Designing a minibinder against the HicA toxin

The target is HicA, the toxin of a bacterial toxin-antitoxin pair. The binder is a helical miniprotein of 91 residues.

Target sequence: MDKRSVEKGLQKKGFVKDGGDHHYFVYFSMEGKKTPVKTKTSHGSSKYKTLGAPLIAQMARQCKLTKQEFTDLIECPLSQKKYEEQLLDQEII

Starting binder: PSEEELRRRRMKRIIKKLKEIVEKAAGAGKKAMEILTEEYDDLLEDFEEASGGEEGELYKEVLKIVEEFEEVEQAFEKRQRKLKRKLKKLQ

Here is the predicted structure of the unmutated complex.
Amino acid sequence: MDKRSVEKGLQKKGFVKDGGDHHYFVYFSMEGKKTPVKTKTSHGSSKYKTLGAPLIAQMARQCKLTKQEFTDLIECPLSQKKYEEQLLDQEII
Amino acid sequence: PSEEELRRRRMKRIIKKLKEIVEKAAGAGKKAMEILTEEYDDLLEDFEEASGGEEGELYKEVLKIVEEFEEVEQAFEKRQRKLKRKLKKLQ
């Protein structure tokens, strides 16, 4: 997956860049509450503009999702509303 | 040794550490799991850097380890939810 596309997808779904580190993203609930859910988009070289499968799996896990669900979150089929419902059902938030 | 051989040795060392973490994480409590997960994430980043994202036998081996760790984490999360529910009943 393209690193820039992943970052944009996260921000469309309620993740906000952490003010101290521009590669960290923190999920804020639809009510505006900061949650303990956060992920990062690797601090590797700019030459590597794509995220490999192990790092995609890492991000998915950090977002409390399967790899497929994470892909769906970024590529649109999984809405923020449904994502938040999953987090609430799992009692993560 | 060539740079390629040194890189391969680093990848193998990372894989060994990843396997050790997965073993330790099985049945781990909350504090241990938090520590092990942080180490695991750091090692995955080190591996991706060492491999350069190139797929090979070692890369495929890491993908299997990732699947194993996901199972361990899911089991941990399930245990934590059960414990949290039991504690609520005692209130």
């Amino acid at each position: 997956m393209d690193k820039r596309s992943v970052e944009k997808g996260l921000q469309k779904k309620g993740f906000v860049k952490d003010g101290g580190d521009h590669h960290y993203f923190v999920y804020f609930s639809m009510e505006g509450k900061k949650t303990p859910v956060k992920t990062k988009t690797s601090h590797g070289s700019s030459k590597y503009k794509t995220l490999g499968a192990p790092l995609i799996a890492q991000m998915a896990r950090q977002c409390k999702l399967t790899k497929q669900e994470f892909t769906d979150l970024i590529e649109c089929p999984l809405s923020q509303k449904k994502y938040e419902e999953q987090l609430l059902d799992q009692e993560i938030i | 040794p060539s740079e390629e051989e040194l890189r391969r040795r680093r990848m193998k060392r990372i894989i060994k550490k990843l396997k050790e973490i997965v073993e330790k994480a099985a049945g781990a409590g909350k504090k241990a799991m938090e520590i092990l997960t942080e180490e695991y994430d750091d090692l995955l980043e080190d591996f991706e850097e060492a491999s350069g994202g190139e797929e090979g036998e070692l890369y495929k081996e890491v993908l299997k380890i990732v699947e194993e760790f996901e199972e361990v984490e899911q089991a941990f999360e399930k245990r934590q939810r059960k414990l949290k529910r039991k504690l609520k009943k005692l209130q």

The site includes a helical stretch of the target bearing Pro54, Leu55, Gln58 and Arg61, along with Lys40 on a strand and the neighbouring loops. The binder meets it with its second and third helices. All structures and binding changes here are computed predictions, not experimental observations.

Each step makes replacements in the binder and is compared with the baseline, the best design up to that point.

Step 1. Problem: Does the Glu70→Asp, Glu77→Ser variant hold the target more tightly? Solution: Seemingly yes, by prediction, and it becomes the baseline. Both positions are in the third helix. Glu70 only grazes the target's Ala57, while the shorter Asp also brushes the target's Arg61, a suitable neighbour for an acid. Ser77 gives up a faint contact with the target's Lys64. These small shifts do not clearly explain the gain.

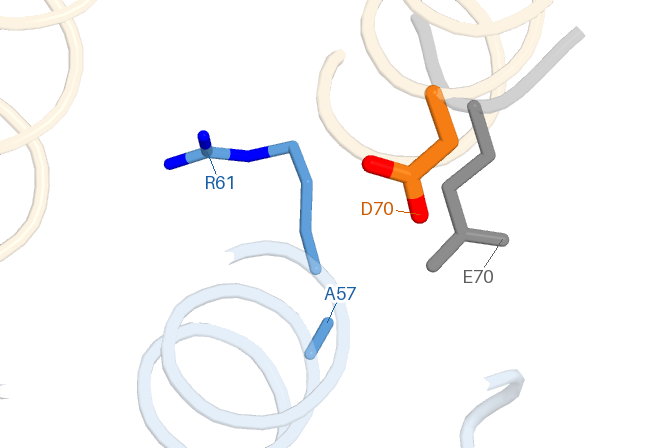
Glu70→Asp near the target's Ala57 and Arg61, with the old side chain gray, the new one orange and target residues blue. Only one of the repeated predictions is pictured each time, with dashes for its possible hydrogen bonds; the discussion ignores those that don't recur across predictions.

Step 2. Problem: If we introduce Tyr59→Gln and Val62→Ile, should we expect the binder to improve? Solution: No, expect no meaningful change; the baseline stays. Both third-helix residues rest against the target's Pro54. Gln59 keeps that contact and Ile62 mostly loses it, while the binder's Leu44 and Glu48 move against the proline, perhaps compensating.

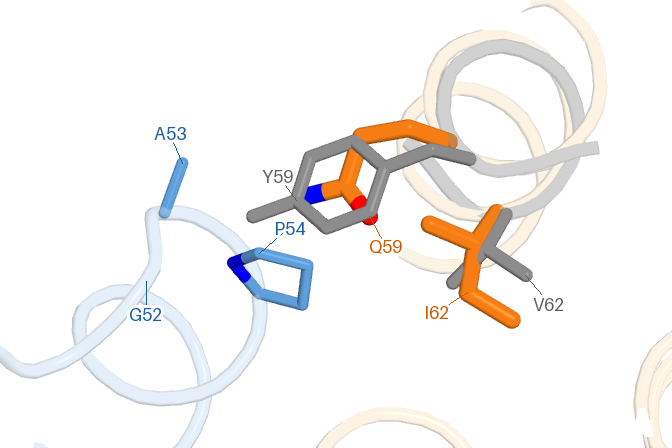
Tyr59→Gln and Val62→Ile beside the target's Gly52, Ala53 and Pro54.

Step 3. Problem: What are Glu48→Lys and Glu49→Asp likely to do to binding? Solution: Likely diminish it greatly, so neither is kept. In the second helix, Glu48 lies against the target's Leu55 and hydrogen-bonds to the backbone of its Gly52. Lys48 bonds to the target's Thr50 backbone instead and touches its Tyr48 and Leu55. Position 49 trades a faint contact with that tyrosine for a hydrogen bond to the target's Ser45. The binder's Leu63 leaves the target's Ala53, but the contacts hardly account for so large a decline.

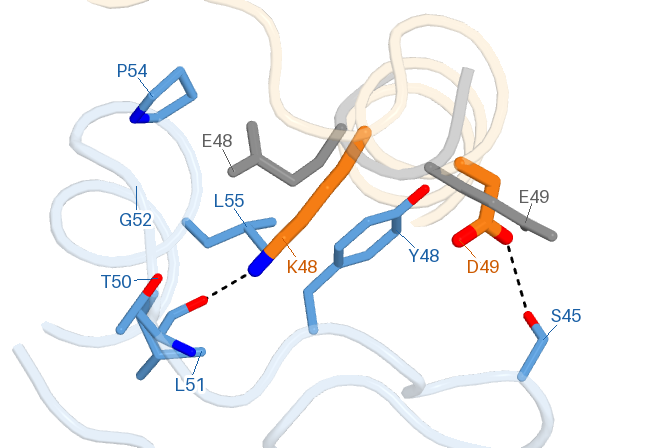
Glu48→Lys and Glu49→Asp with the target's Ser45, Tyr48, Thr50, Gly52 and Leu55.

Step 4. Problem: Does the Tyr59→His, Glu73→Gln variant grip more tightly? Solution: Seemingly not; its predicted grip loosens, and the baseline stands. His59 still meets the target's Pro54, though the binder's Val66 no longer does. Further along the third helix, Glu73 lies against the target's Arg61, which neutral Gln scarcely reaches. Either loss could contribute.

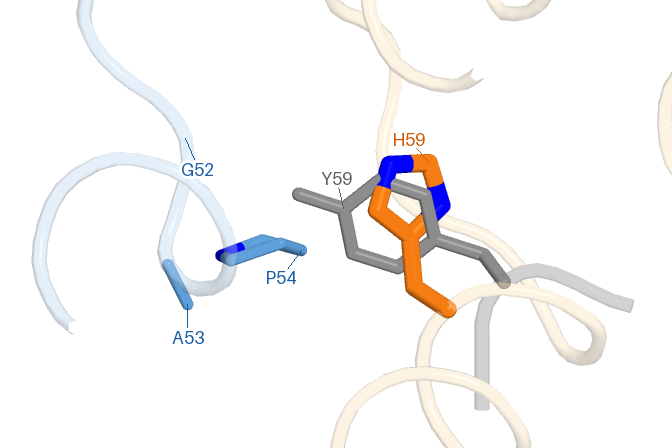
Tyr59→His beside the target's Gly52, Ala53 and Pro54.

Step 5. Problem: If we introduce Glu45→Trp, should we expect improvement? Solution: Yes, improvement is expected, and Trp45 enters the baseline. Glu45, in the second helix, forms a salt bridge with the target's Lys40. Trp instead spreads across the target's Lys40, Thr41, Ser42, His43 and Leu55 and hydrogen-bonds to its Gln58. A broad ring that buries surface and also offers an NH group probably suits this partly polar patch better than a charge pair does. The binder's Lys88 also gains a salt bridge to the target's Glu91.

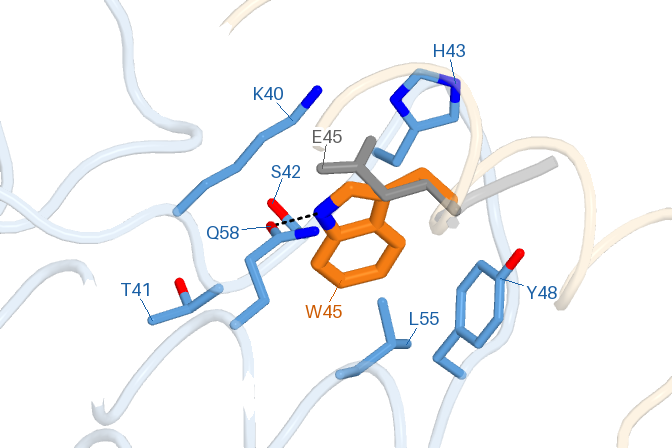
Glu45→Trp among the target's Lys40, Thr41, Ser42, His43, Leu55 and Gln58.

Step 6. Problem: What is Glu73→Phe likely to do to binding? Solution: Likely diminish it sharply, so it is set aside. Glu73 rests against the target's Arg61, and Phe removes the negative charge there. The variant cannot be placed reliably on the target, leaving no new contacts to explain the result in this background.

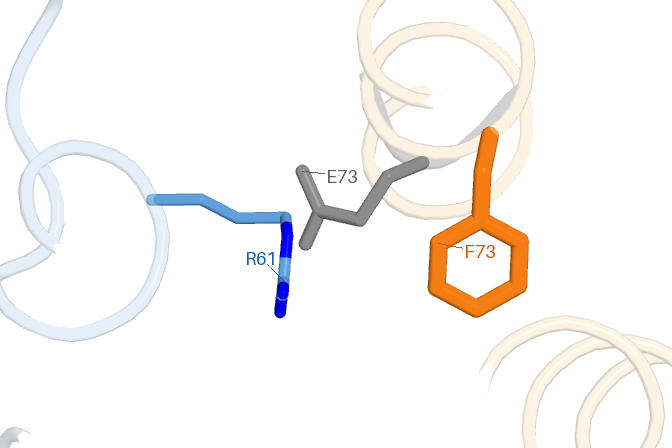
Glu73→Phe near the target's Arg61, with the variant laid onto the earlier design's pose.

Step 7. Problem: Does the Gly29→Asp, Glu67→Asp variant hold on more tightly? Solution: Seemingly yes, as modelled, and both replacements are carried forward. Position 29 sits in a loop and makes no lasting target contact either way. In the third helix, Asp67 just reaches the target's Lys67, which Glu does not. The binder's Asp70 gains a salt bridge to the target's Arg61, while its Lys88 loses the one to the target's Glu91. Better placement of acids near basic residues may help, though neither replacement is tested alone.

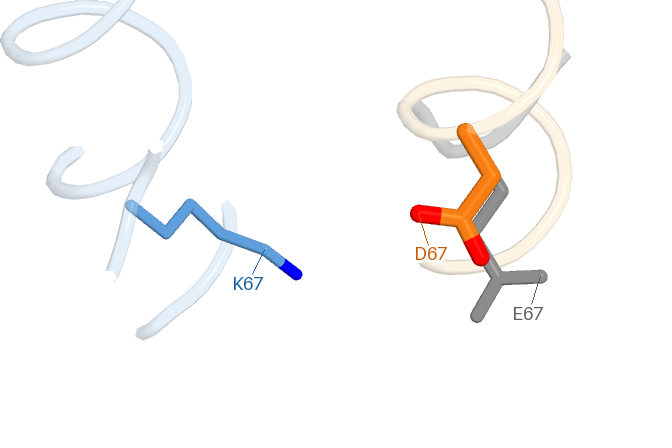
Glu67→Asp near the target's Lys67.

Step 8. Problem: With Glu20→Arg and Tyr59→Ser, should we expect a better binder? Solution: No, expect a steep decline; the baseline holds. Position 20, in the first helix, stays clear of the target. The small Ser59 loses the tyrosine's contact with the target's Pro54, and the binder's Glu48 shifts from the target's Tyr48 toward its Gly52 backbone. The lost proline contact need not be the cause, since the charge reversal at 20 could act indirectly.

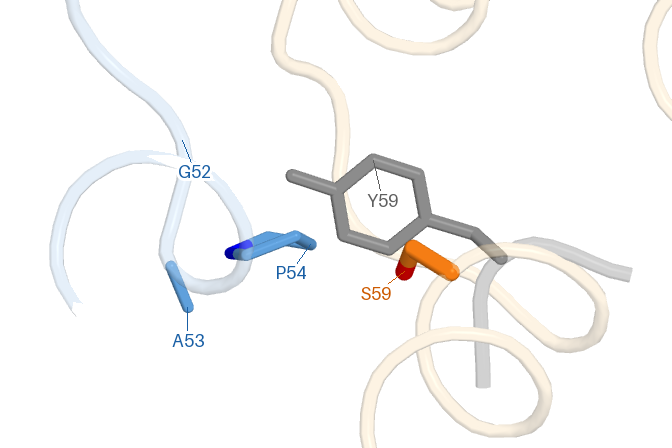
Tyr59→Ser beside the target's Gly52, Ala53 and Pro54.

Step 9. Problem: What are Leu44→Asn and Arg81→Gln likely to do to binding? Solution: Likely weaken it severely, and both are dropped. Leu44, in the second helix, lightly touches the target's Pro54, Leu55 and Gln58, as does Asn. Position 81 stays in marginal contact with the target's Gln90. The binder's Trp45 loses the target's Met59, and its Glu48 again leaves the target's Tyr48. A polar amide may be a poor fit beside proline and leucine, but Gln81 could share the responsibility.

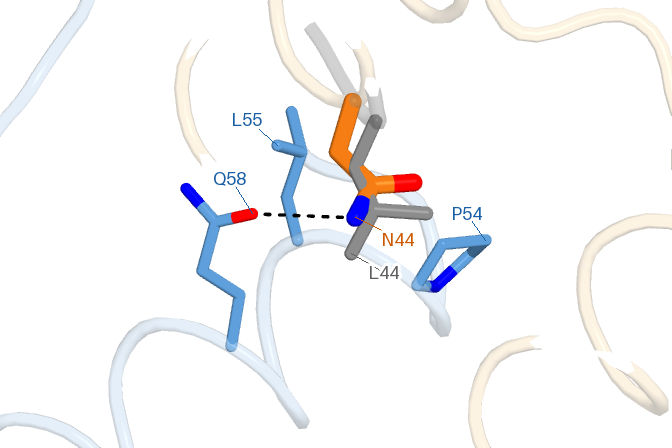
Leu44→Asn facing the target's Pro54, Leu55 and Gln58.

Step 10. Problem: Does the Asp46→Glu, Glu48→Phe variant bind more tightly? Solution: Seemingly not; its modelled grip loosens, so the baseline remains. The longer Glu46 loses Asp's hydrogen bond to the target's His43. Phe48 touches the target's Tyr48 and Leu55, just as Glu does, so the ring finds no new partners. The binder's Asp70 also loses its salt bridge to the target's Arg61. The lost polar contacts may explain the decline.

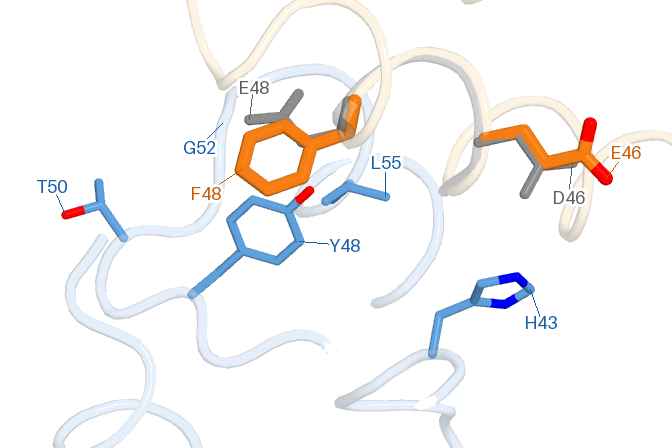
Asp46→Glu and Glu48→Phe with the target's His43, Tyr48 and Leu55.

Step 11. Problem: If we introduce Glu48→Lys and Glu73→Phe, should we expect improvement? Solution: Yes, improvement is expected, and this is the new baseline. Lys48 keeps contact with the target's Tyr48 and Leu55, and its amine hydrogen-bonds to the backbone of the target's Thr50 and Leu51. Phe73 lies against the target's Arg61, where an aromatic ring can complement the flat, charged side chain. The binder's Lys84 and Lys88 form salt bridges with the target's Glu91, although its Trp45 and Asp46 shed some contacts. Both replacements appear in much poorer variants in steps 3 and 6, so their value seems to depend on the surrounding sequence.

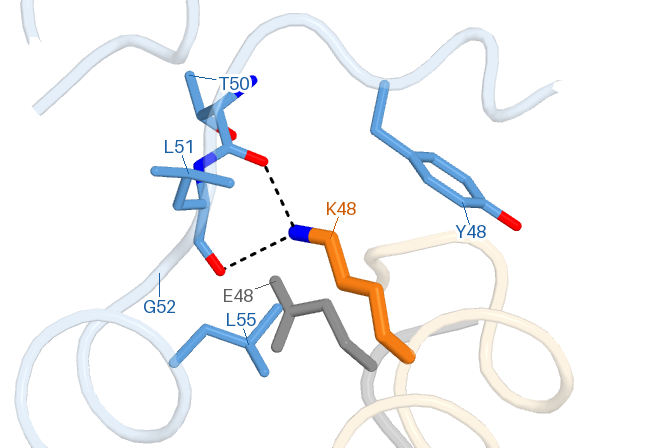
Glu48→Lys with the target's Tyr48, Thr50, Leu51 and Leu55.

Step 12. Problem: What are Tyr40→Asp and Asp41→Ser likely to do to binding? Solution: Likely diminish it drastically; neither is retained. In the second helix, Tyr40 only skims the target's Arg61, but Asp41 forms a salt bridge with it and hydrogen-bonds to the target's Gln58 and Gln62. The variant has no dependable binding position. Disturbing that network is a plausible cause, as is losing the bulky tyrosine.

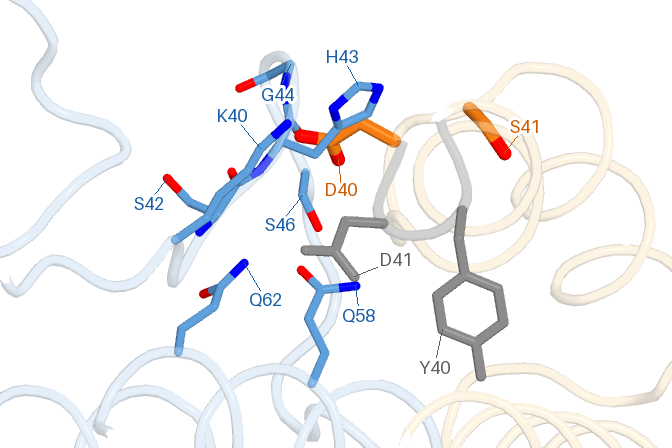
Tyr40→Asp and Asp41→Ser near the target's Lys40, Gln58 and Gln62, with the variant laid onto the earlier design's pose.

Step 13. Problem: Does the Asp41→Thr variant hold on more tightly? Solution: Seemingly not; the predicted hold weakens, and Asp41 stays. Thr still hydrogen-bonds to the target's Gln58 and Gln62 and touches its Lys40, but cannot form the salt bridge to its Arg61. The binder's Trp45 also loses the target's Lys40, His43 and Gln58. New bonds from the binder's Glu38 to the target's Tyr24 and Lys40 apparently do not offset these combined losses.

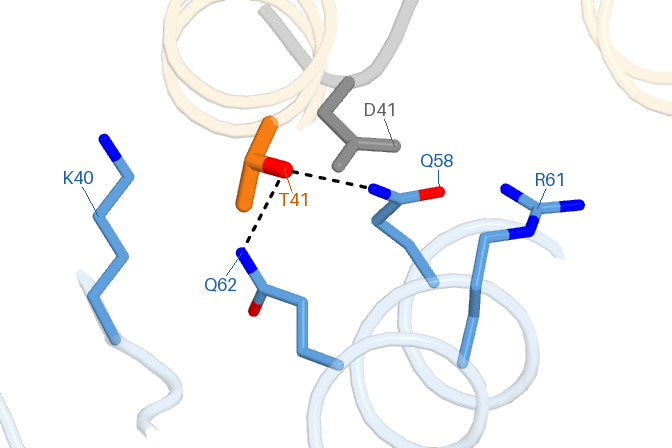
Asp41→Thr among the target's Lys40, Gln58, Arg61 and Gln62.

Step 14. Problem: If we introduce Trp45→Glu and Asp46→Glu, should we expect the binder to improve? Solution: No, expect a major decline; the baseline is unchanged. The variant finds no reliable placement. Asp46 only brushes the target's His43 in this baseline, whereas Trp45 covers the patch from the target's Lys40 to His43. Together with step 5, this suggests that losing the ring matters more, although it is not isolated here.

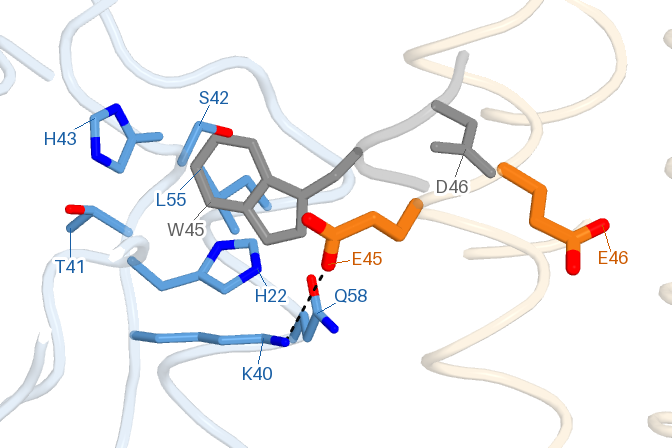
Trp45→Glu and Asp46→Glu near the target's Lys40, His43, Leu55 and Gln58, among other residues.

Step 15. Problem: What are Leu44→Val and Leu63→Met likely to do to binding? Solution: Likely diminish it, so both leucines stay. Each lies against the target's Pro54. The new residues keep that contact, with Val44 adding the target's Leu55 and Met63 its Ala53, while the binder's Lys84 loses its salt bridge to the target's Glu91. The local contacts do not explain the decline; valine's lower preference for helices might contribute.

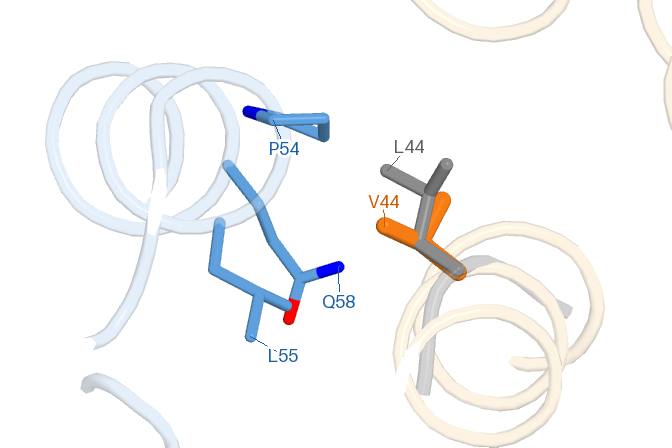
Leu44→Val facing the target's Pro54, Leu55 and Gln58.

Step 16. Problem: Does the Ser77→Glu variant grip more tightly? Solution: Seemingly not; its computed grip stays similar, and Ser77 remains. Neither side chain makes a lasting target contact. This reversal of a step 1 replacement hints that Asp70 is the more useful half of that pair, although the background has since changed.

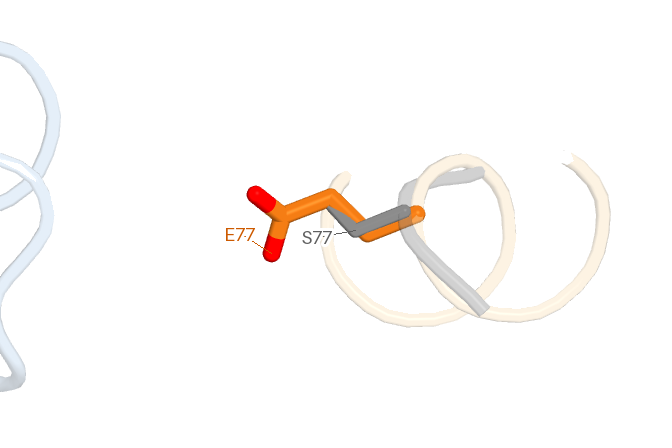
Ser77→Glu, with no target residue close enough to be drawn.

Step 17. Problem: With Asp41→Leu and Val66→Ser, should we expect improvement? Solution: No, expect no real change; the baseline stays. Leu41 exchanges Asp's polar bonds for nonpolar contact with the target's Lys40, Gln58 and Gln62, and Ser66 still meets the target's Pro54. The binder's Trp45 loses the target's His43 and Gln58, but its Thr37 and Tyr40 engage that glutamine. Extra packing may compensate, so the salt bridge from position 41 appears replaceable.

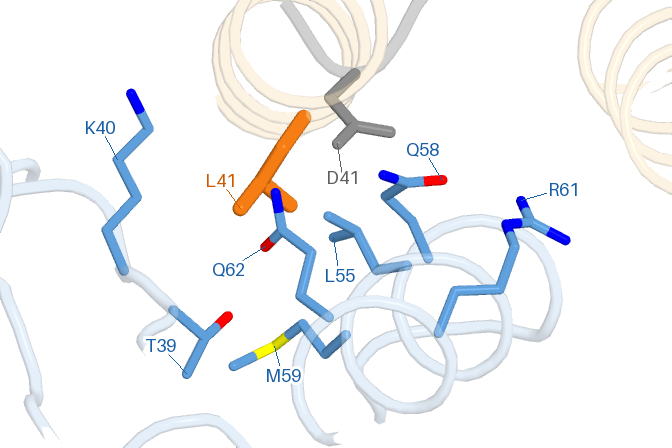
Asp41→Leu among the target's Lys40, Gln58, Arg61 and Gln62.

Step 18. Problem: What are Tyr59→Asp and Asp67→Glu likely to do to binding? Solution: Likely nothing of note, so they are not kept. Asp59 loses contact with the target's Pro54, and Glu67 loses the salt bridge that Asp makes in this baseline with the target's Lys67. The binder's Trp45, Lys48 and Leu63 gain contact with the target's Met59, Leu51 and Ala53 respectively, perhaps balancing the losses. Losing the proline contact at 59 therefore seems insufficient to explain step 8.

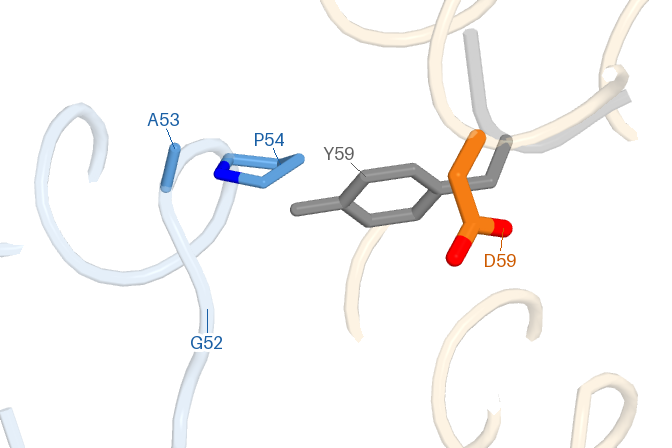
Tyr59→Asp beside the target's Gly52, Ala53 and Pro54.

The best design is the baseline from step 11, carrying Gly29→Asp, Glu45→Trp, Glu48→Lys, Glu67→Asp, Glu70→Asp, Glu73→Phe and Glu77→Ser. It is predicted to bind far better than the starting design, and its interface is modelled with confidence.

Final binder: PSEEELRRRRMKRIIKKLKEIVEKAAGADKKAMEILTEEYDDLLWDFKEASGGEEGELYKEVLKIVDEFDEVFQAFSKRQRKLKRKLKKLQ

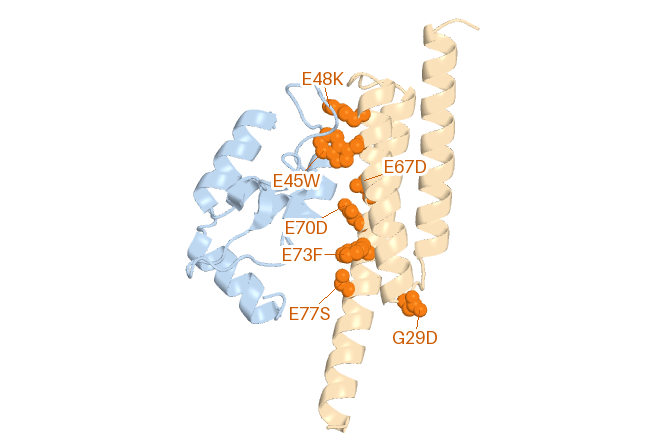
The final complex, with the target pale blue, the binder pale orange and side chains that differ from the start as orange spheres.

What does HicA want from a binder? The predictions most clearly favor Trp at binder position 45, covering the target's Lys40 to His43 and Leu55 and bonding to its Gln58. At binder position 41 they favor Asp, engaging the target's Gln58, Arg61 and Gln62, though Leu is tolerated alongside Ser66. The target's Pro54 is surrounded by the binder's largely nonpolar Leu44, Tyr59, Val62, Leu63 and Val66, with some latitude at 59, 62 and 66.

The predictions also favor the binder's Lys48, reaching the target's loop backbone, together with its Phe73 against the target's Arg61, but only in a suitable background. At the edges, the binder's Asp67 pairs with the target's Lys67, and its Lys84 and Lys88 with the target's Glu91.

They argue against Thr at binder position 41 and against removing Trp45. Ser41, Asn44, Val44, Phe48 and Asp49 in the binder also call for caution, though each is tested only alongside another replacement.